# Side-chain edits at the interface of a minibinder and human C11orf68

The target is human UPF0696 protein C11orf68.

Target sequence: EDGFTAEHLAAEAMAADMDPWLVFDARTTPATELDAWLAKYPPSQVTRYGDPGSPNSEPVGWIAVYGQGYSPNSGDVQGLQAAWEALQTSGRPITPGTLRQLAITHHVLSGKWLMHLAPGFKLDHAWAGIARAVVEGQLQVAKVSPRAKEGGRQVICVYTDDFTDRLGVLEADSAIRAAGIKCLLTYKPDVYTYLGIYRANRWHLCPTLYESRFQLGGSARGSRVLDRANNVELT

Starting minibinder: SPEEIREEIEELLEKAEEKLEEAEKKFKEGVDPRKARELLMEVYKLLWEALRLAEKLGNRELLDRAWELVRRAWQLLLRLRELLK

Structure prediction before any mutation:
């Protein structure tokens, strides 16, 4: 609940980016090998630092699946950081529009749907569904955190290319729901992550743009999506 | 006591700043970037505890010092990630 817990977890996630990843890359690996790979590396059993009895003996930062169309492009992150530093010392107001414009200017447009699940069958099953959706082309790229020593919740991140493309973000939500995911989803643009802007920030910005709640029978999409910035239901 | 808590926070912040300065130096020199990451993760551990204690004490000056160090640490961590990815 307090703000620094989010910052500390974000720093650990950033450090995890720098350790080896376990990757199923559909661009170079036949789709028929996916099920064996998922069985070998269930996220509830892959450990962050290679604990005894786990399938990995070395540290793993992330477990990821890349789709056929995956083309990594994080944009001008260095320029983004420099512009952000200059803006903070300029005395100009910092608003959600400011962050959107920085992201557009520096082409740091990616974002992700996030879901948090406890280790176990539900996590592994959800990950398998997401991984299949990526390999089949309904989603572009996803990653899941490995199991931490303390056994806390793990995160699945499902990426989209352009947080300003609302239809694309909503299509990703639909694909996630079609994979059988019923938990709460939240959407965060990568610009907020790169600039270290989390829930308890000094500018009172809301880094969560959208919230998706599963809703059977009440919505044509199977979910109810709220625009957090404008407090408006999109579905 | 409140004064003992204040002294503990100051010690944590001094140690965090020392480690952050060492990490910044290693990054600037291009020497041993994995050691720089190791130092940064230690900085975050120290700052987490300092912030927890400073928030309980309600000391704005110490909170401000801690958050400035978090900002510096975050910027270096992102630069390091871009180097090591």
């Amino acid at each position: 609940e307090d703000g620094f817990t989010a910052e500390h977890l974000a720093a650990e996630a950033m450090a995890a980016d720098m350790d080896p990843w376990l990757v199923f890359d559909a661009r170079t690996t036949p789709a028929t090998e996916l099920d064996a790979w998922l069985a070998k590396y269930p996220p509830s059993q892959v450990t962050r630092y290679g604990d005894p009895g786990s399938p990995n003996s070395e540290p793993v930062g992330w477990i990821a699946v890349y789709g056929q169309g995956y083309s990594p492009n994080s944009g001008d992150v260095q320029g983004l950081q420099a512009a952000w530093e200059a803006l903070q010392t300029s005395g100009r107001p910092i608003t959600p529009g400011t962050l959107r414009q920085l992201a557009i200017t520096h082409h740091v447009l990616s974002g992700k749907w996030l879901m948090h699940l406890a280790p176990g069958f539900k996590l592994d099953h959800a990950w398998a569904g997401i991984a299949r959706a990526v390999v089949e082309g309904q989603l572009q790229v996803a990653k899941v955190s490995p199991r931490a020593k303390e056994g806390g919740r793990q995160v699945i991140c499902v990426y989209t290319d352009d947080f300003t493309d609302r239809l694309g973000v909503l299509e990703a939500d639909s694909a996630i729901r079609a994979a059988g995911i019923k938990c709460l989803l939240t959407y965060k643009p990568d610009v907020y992550t790169y600039l270290g802007i989390y829930r308890a920030n000094r500018w009172h910005l809301c880094p969560t743009l959208y919230e998706s709640r599963f809703q059977l029978g009440g919505s044509a999409r199977g979910s109810r999506v709220l625009d957090r910035a404008n407090n408006v239901e999109l579905t | 006591s409140p004064e003992e808590i204040r002294e503990e926070i100051e010690e944590l912040l001094e140690k965090a700043e020392e480690k952050l300065e060492e990490a910044e130096k290693k990054f600037k020199e291009g020497v041993d970037p994995r050691k720089a990451r190791e130092l940064l993760m230690e900085v975050y551990k120290l700052l987490w505890e300092a912030l927890r204690l400073a928030e309980k004490l309600g000391n704005r000056e110490l909170l401000d010092r801690a958050w400035e160090l978090v900002r510096r640490a975050w910027q270096l961590l992102l630069r390091l990630r871009e180097l090591l990815k």

All structures and binding effects described here are computed rather than measured.

## 1. Met41Val/Arg71Asn

With Met41Val/Arg71Asn in place, predicted binding falls sharply. Binder Met41, on helix 2, rests against target Ala11, Glu12 and Ala15, which valine hardly reaches. On helix 3, binder Arg71 forms a salt bridge with target Glu85, whereas asparagine only grazes that region. Both replacements may be too short, although their effects cannot be separated. The starting design remains the parent sequence.

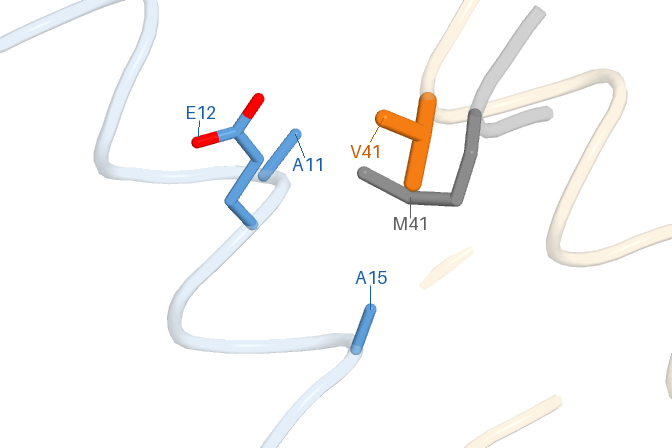
Met41Val beside target Ala11, Glu12 and Ala15, with the old side chain gray, the new one orange and target residues blue. Only one of the repeated predictions is pictured each time, with dashes for its possible hydrogen bonds; the text follows the consensus of the predictions, so the two can differ.

## 2. Tyr44Phe/Arg81Lys

For the Tyr44Phe/Arg81Lys variant, the computed affinity improves. Binder position 44, on helix 2, loses its hydroxyl but still meets target Ala11, whose methyl group may prefer the less polar ring. On helix 3, binder Lys81 preserves arginine's salt bridge to target Asp17 and its packing against Met14 and Met18. This candidate becomes the parent sequence.

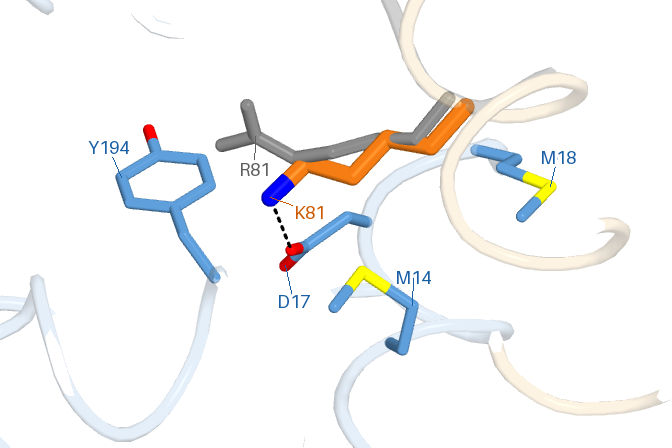
Arg81Lys with target Met14, Asp17 and Met18.

## 3. Arg37Tyr/Trp74Tyr

With Arg37Tyr/Trp74Tyr in place, the binder is predicted to underperform the parent sequence by a wide margin. Binder Arg37, on helix 2, normally pairs with target Asp19 and hydrogen-bonds to the Ala15 backbone. Binder Trp74, on helix 3, lies against target Ala10, Ala11, Met14, Gly196 and Tyr198. The candidate cannot be placed reliably on the target, so the lost charge and smaller ring are only possible causes.

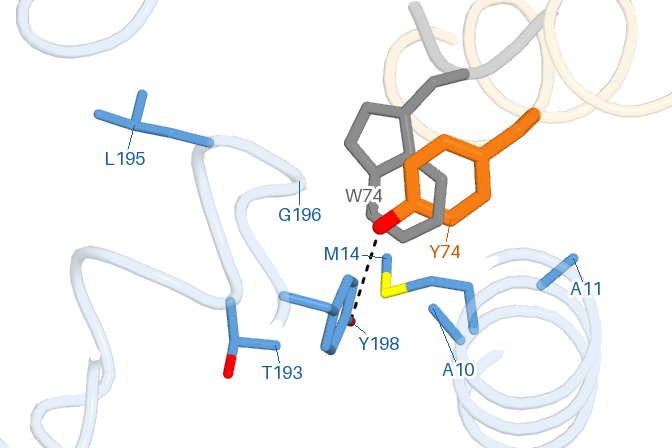
Trp74Tyr with target Ala10, Ala11, Met14 and Tyr198.

## 4. Lys45His/Trp74Leu

With Lys45His/Trp74Leu in place, modelled binding falls. Binder Lys45, on helix 2, touches target His8, but histidine finds no lasting partner. Binder Leu74 keeps target Ala11 and Tyr198 and reaches Glu7, while losing Ala10, Met14 and Gly196. The binder also shifts, perhaps because leucine cannot fill the space left by the broad indole ring.

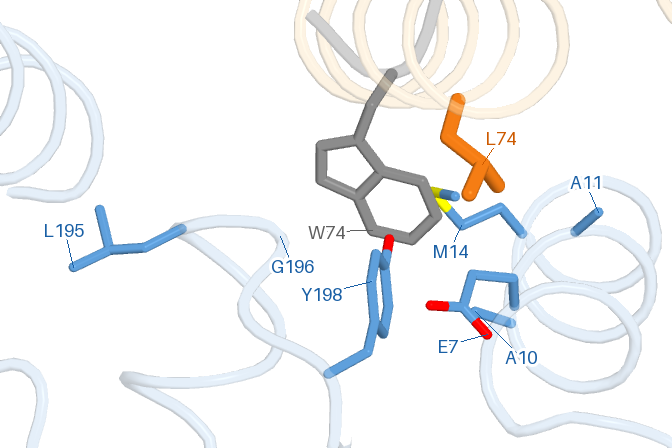
Trp74Leu with target Glu7, Ala11, Met14 and Tyr198.

## 5. Glu55Asp/Lys81Arg

For the Glu55Asp/Lys81Arg variant, predicted affinity improves. Shortening binder position 55, on helix 2, removes its contact with target Phe4. The restored binder Arg81 has the same partners as lysine, though its flat guanidinium group may suit target Asp17 and the nearby methionines better. Elsewhere, binder Gln75 gains contact with target Gln81. Both edits enter the parent sequence.

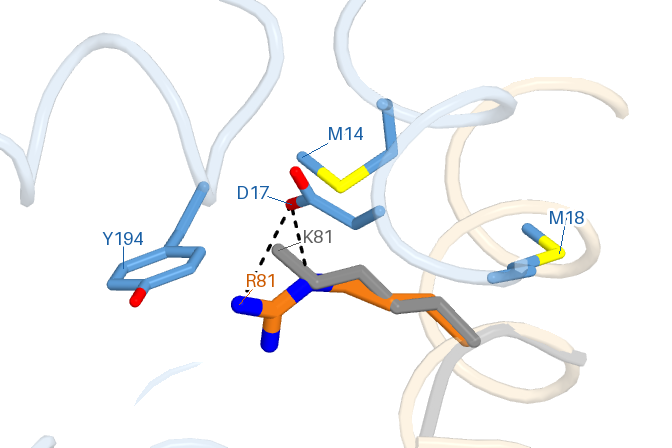
Lys81Arg with target Met14, Asp17 and Met18.

## 6. Asp55Glu/Gln75His

With Asp55Glu/Gln75His in place, the binder is expected to roughly match the parent sequence. Binder Glu55 regains target Phe4. On helix 3, binder Gln75 lies against target Gln81 and Glu85, while histidine packs and hydrogen-bonds with Gln81 alone. Retaining a polar link to that residue may explain the tolerance. Neither edit is kept.

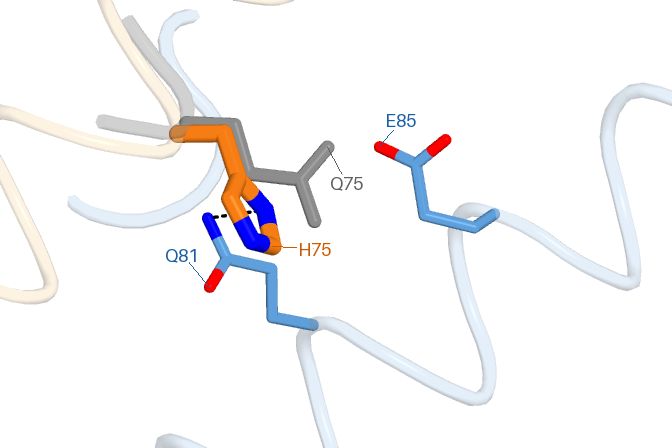
Gln75His with target Gln81 and Glu85.

## 7. Asp55Glu/Leu77Ile

With Asp55Glu/Leu77Ile in place, computed binding stays about level. Binder Glu55 again reaches target Phe4. Isoleucine at binder position 77, on helix 3, gives up target Ala11 but holds Met14 and Met18, suggesting that either isomer can cover these nonpolar side chains. The parent sequence is unchanged.

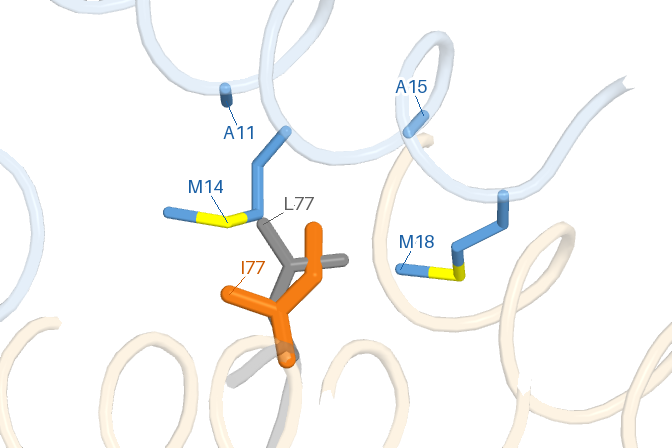
Leu77Ile with target Ala11, Met14, Ala15 and Met18.

## 8. Met41Asn/Trp74Phe/Gln75Thr

For the Met41Asn/Trp74Phe/Gln75Thr variant, predicted affinity declines steeply. No dependable bound arrangement emerges, so any explanation rests on the parent's contacts. Asparagine puts a short polar group where methionine covers target Ala11 and Glu12. Phenylalanine lacks the ring NH of binder Trp74, which hydrogen-bonds to the target Tyr194 backbone. Threonine, a poorer helix former, may also fall short of target Gln81. Any of these could contribute.

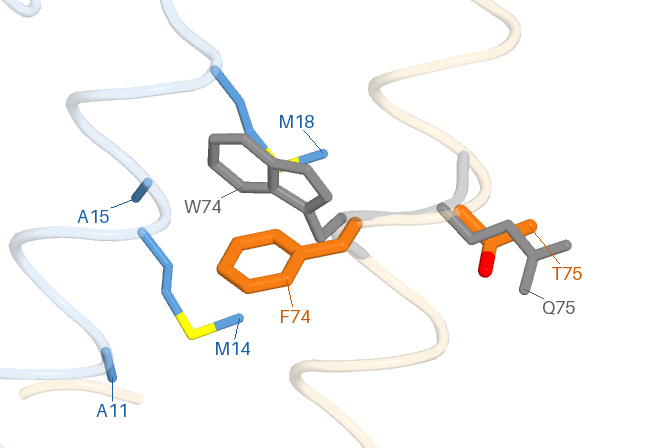
Trp74Phe/Gln75Thr, with the old binder laid onto the new pose and target Ala11, Met14, Ala15 and Met18 drawn.

## 9. Gln75Met/Leu78Val

With Gln75Met/Leu78Val in place, the binder is predicted to underperform the parent sequence. Binder Met75 keeps target Gln81 and exchanges Glu85 for Leu195. Binder Leu78, on helix 3, spans target Met14, Val77, Gln81 and Tyr194, but valine misses Met14 and Val77. Thinner nonpolar packing is a plausible cause, especially as binder Trp48 also loses target Phe4.

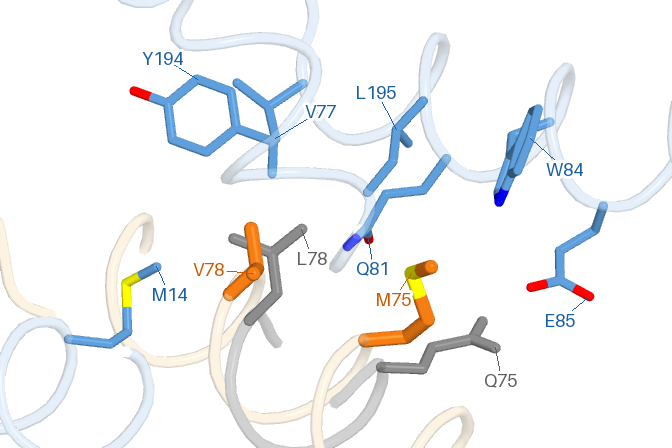
Gln75Met/Leu78Val with target Met14, Val77, Gln81, Tyr194 and Leu195.

## 10. Asp55Glu

With Asp55Glu alone, modelled binding stays about level, and the parent sequence keeps aspartate. Glutamate restores the contact with target Phe4 to no evident benefit, so the gain in candidate 5 probably comes from Lys81Arg. This sequence also differs from the start only by Tyr44Phe, which points to that edit as the useful one in candidate 2.

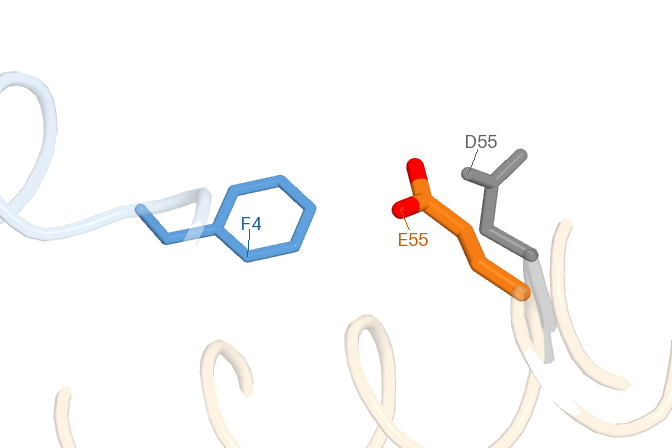
Asp55Glu with target Phe4.

## 11. Lys45Leu/Arg71Gln

For the Lys45Leu/Arg71Gln variant, the computed affinity improves. Binder Leu45 retains the contact with target His8. Binder Gln71 abandons arginine's salt bridge to target Glu85, but hydrogen-bonds to Trp84, Gln88 and the backbone of Leu195 and Gly196, and nestles against Trp84 and Trp203. Binder Arg79 takes over target Glu85. An amide that both donates and accepts hydrogen bonds appears to suit this site, given enough reach, which asparagine seems to lack in candidate 1. Neither edit is tested alone, and both enter the parent sequence.

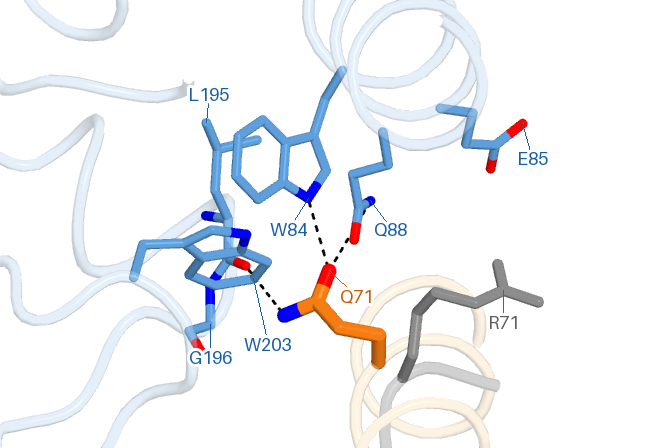
Arg71Gln with target Trp84, Glu85, Gln88, Leu195, Gly196 and Trp203.

## 12. Gln75Met/Leu78Val

With Gln75Met/Leu78Val in place, the binder is predicted to roughly match the new parent sequence, which is retained. Binder Val78 again loses target Met14 and Val77. Binder Met75 gives up a side-chain hydrogen bond to target Gln81 but leans on Gln81, Leu195 and now Trp84, possibly compensating. The contrast with candidate 9 suggests that the cost of this pair depends on the surrounding sequence.

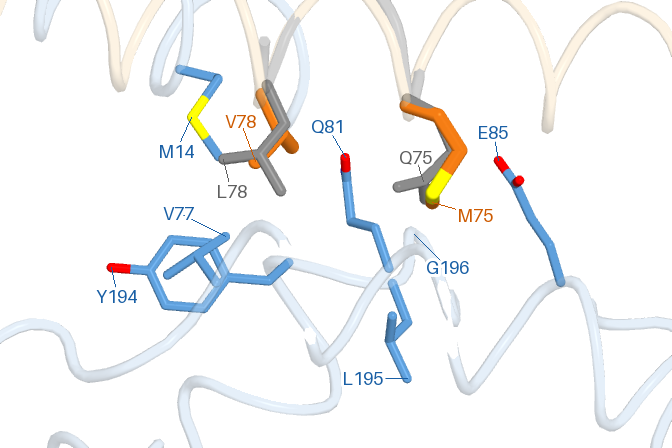
Gln75Met/Leu78Val with target Met14, Val77, Gln81 and Leu195.

## 13. Gln75Met/Leu78Val/Leu84Tyr

With Gln75Met/Leu78Val/Leu84Tyr in place, predicted binding stays about level. Binder Met75 sits as in candidate 12, while Val78 now retains target Met14. Near the end of helix 3, binder Leu84 covers target Met18, which tyrosine only brushes. Binder Leu77 and Arg81 also lose that methionine, and the contacts do not explain why this costs so little. The edits are not carried forward.

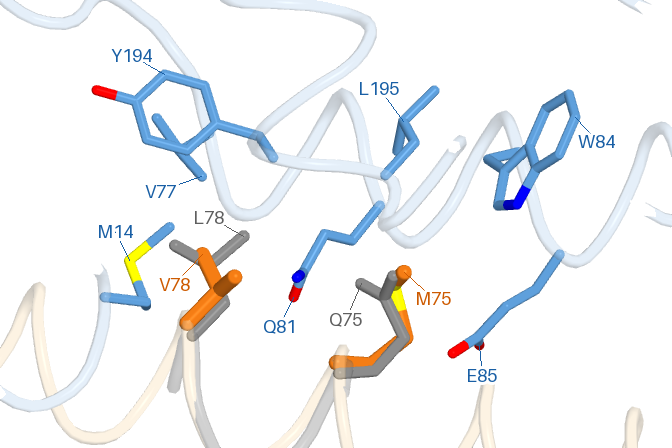
Gln75Met/Leu78Val with target Met14, Gln81, Trp84 and Leu195.

## 14. Leu45Gln/Gln75His

For the Leu45Gln/Gln75His variant, the modelled affinity declines markedly. Binder Gln45 largely loses leucine's contact with target His8, and binder His75 hydrogen-bonds to target Glu85 instead of Gln81. Hydrogen bonds also disappear between binder Trp48 and target His8, and between binder Gln71 and target Trp84 and Leu195. Since Gln75His is tolerated in candidate 6, either Leu45Gln is costly or histidine may fit poorly beside binder Gln71.

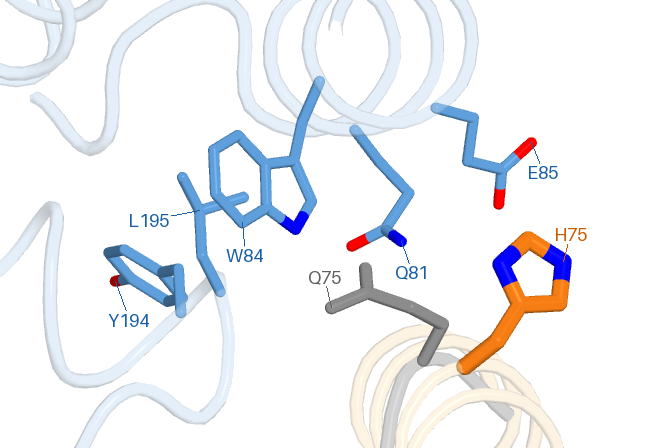
Gln75His with target Gln81, Trp84 and Glu85.

## The resulting design

Candidate 11 is the best overall, with predicted binding far better than that of the start. It carries Tyr44Phe/Lys45Leu/Glu55Asp/Arg71Gln.

Final sequence: SPEEIREEIEELLEKAEEKLEEAEKKFKEGVDPRKARELLMEVFLLLWEALRLADKLGNRELLDRAWELVQRAWQLLLRLRELLK

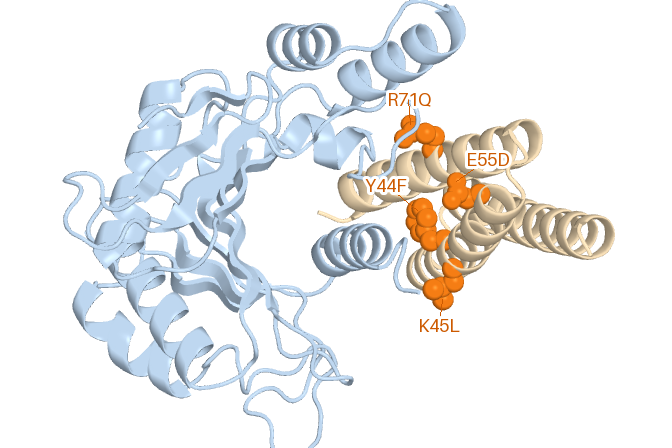
The final complex, with the target pale blue, the binder pale orange and side chains that differ from the start as orange spheres.

## What the predictions favor

On binder helix 3, the predictions favor tryptophan at 74, between target Met14 and Tyr198, and glutamine at 71, within hydrogen-bonding reach of target Trp84, Gln88 and the Leu195–Gly196 backbone. Aliphatic side chains at binder positions 77 and 78 cover target Met14, Met18 and Val77, while arginine at 81 pairs with target Asp17.

On helix 2, the favored design sets nonpolar Met41, Phe44, Leu45 and Trp48 against the target stretch from Phe4 to Glu12, with binder Arg37 meeting target Asp19. Binder position 55 accepts either acidic residue, and tolerance at 75 and 78 depends on context.

The predictions argue against smaller side chains at binder positions 41 and 74, tyrosine at 37, asparagine at 71, and histidine or glutamine at 45, although each of these is tested only alongside other edits.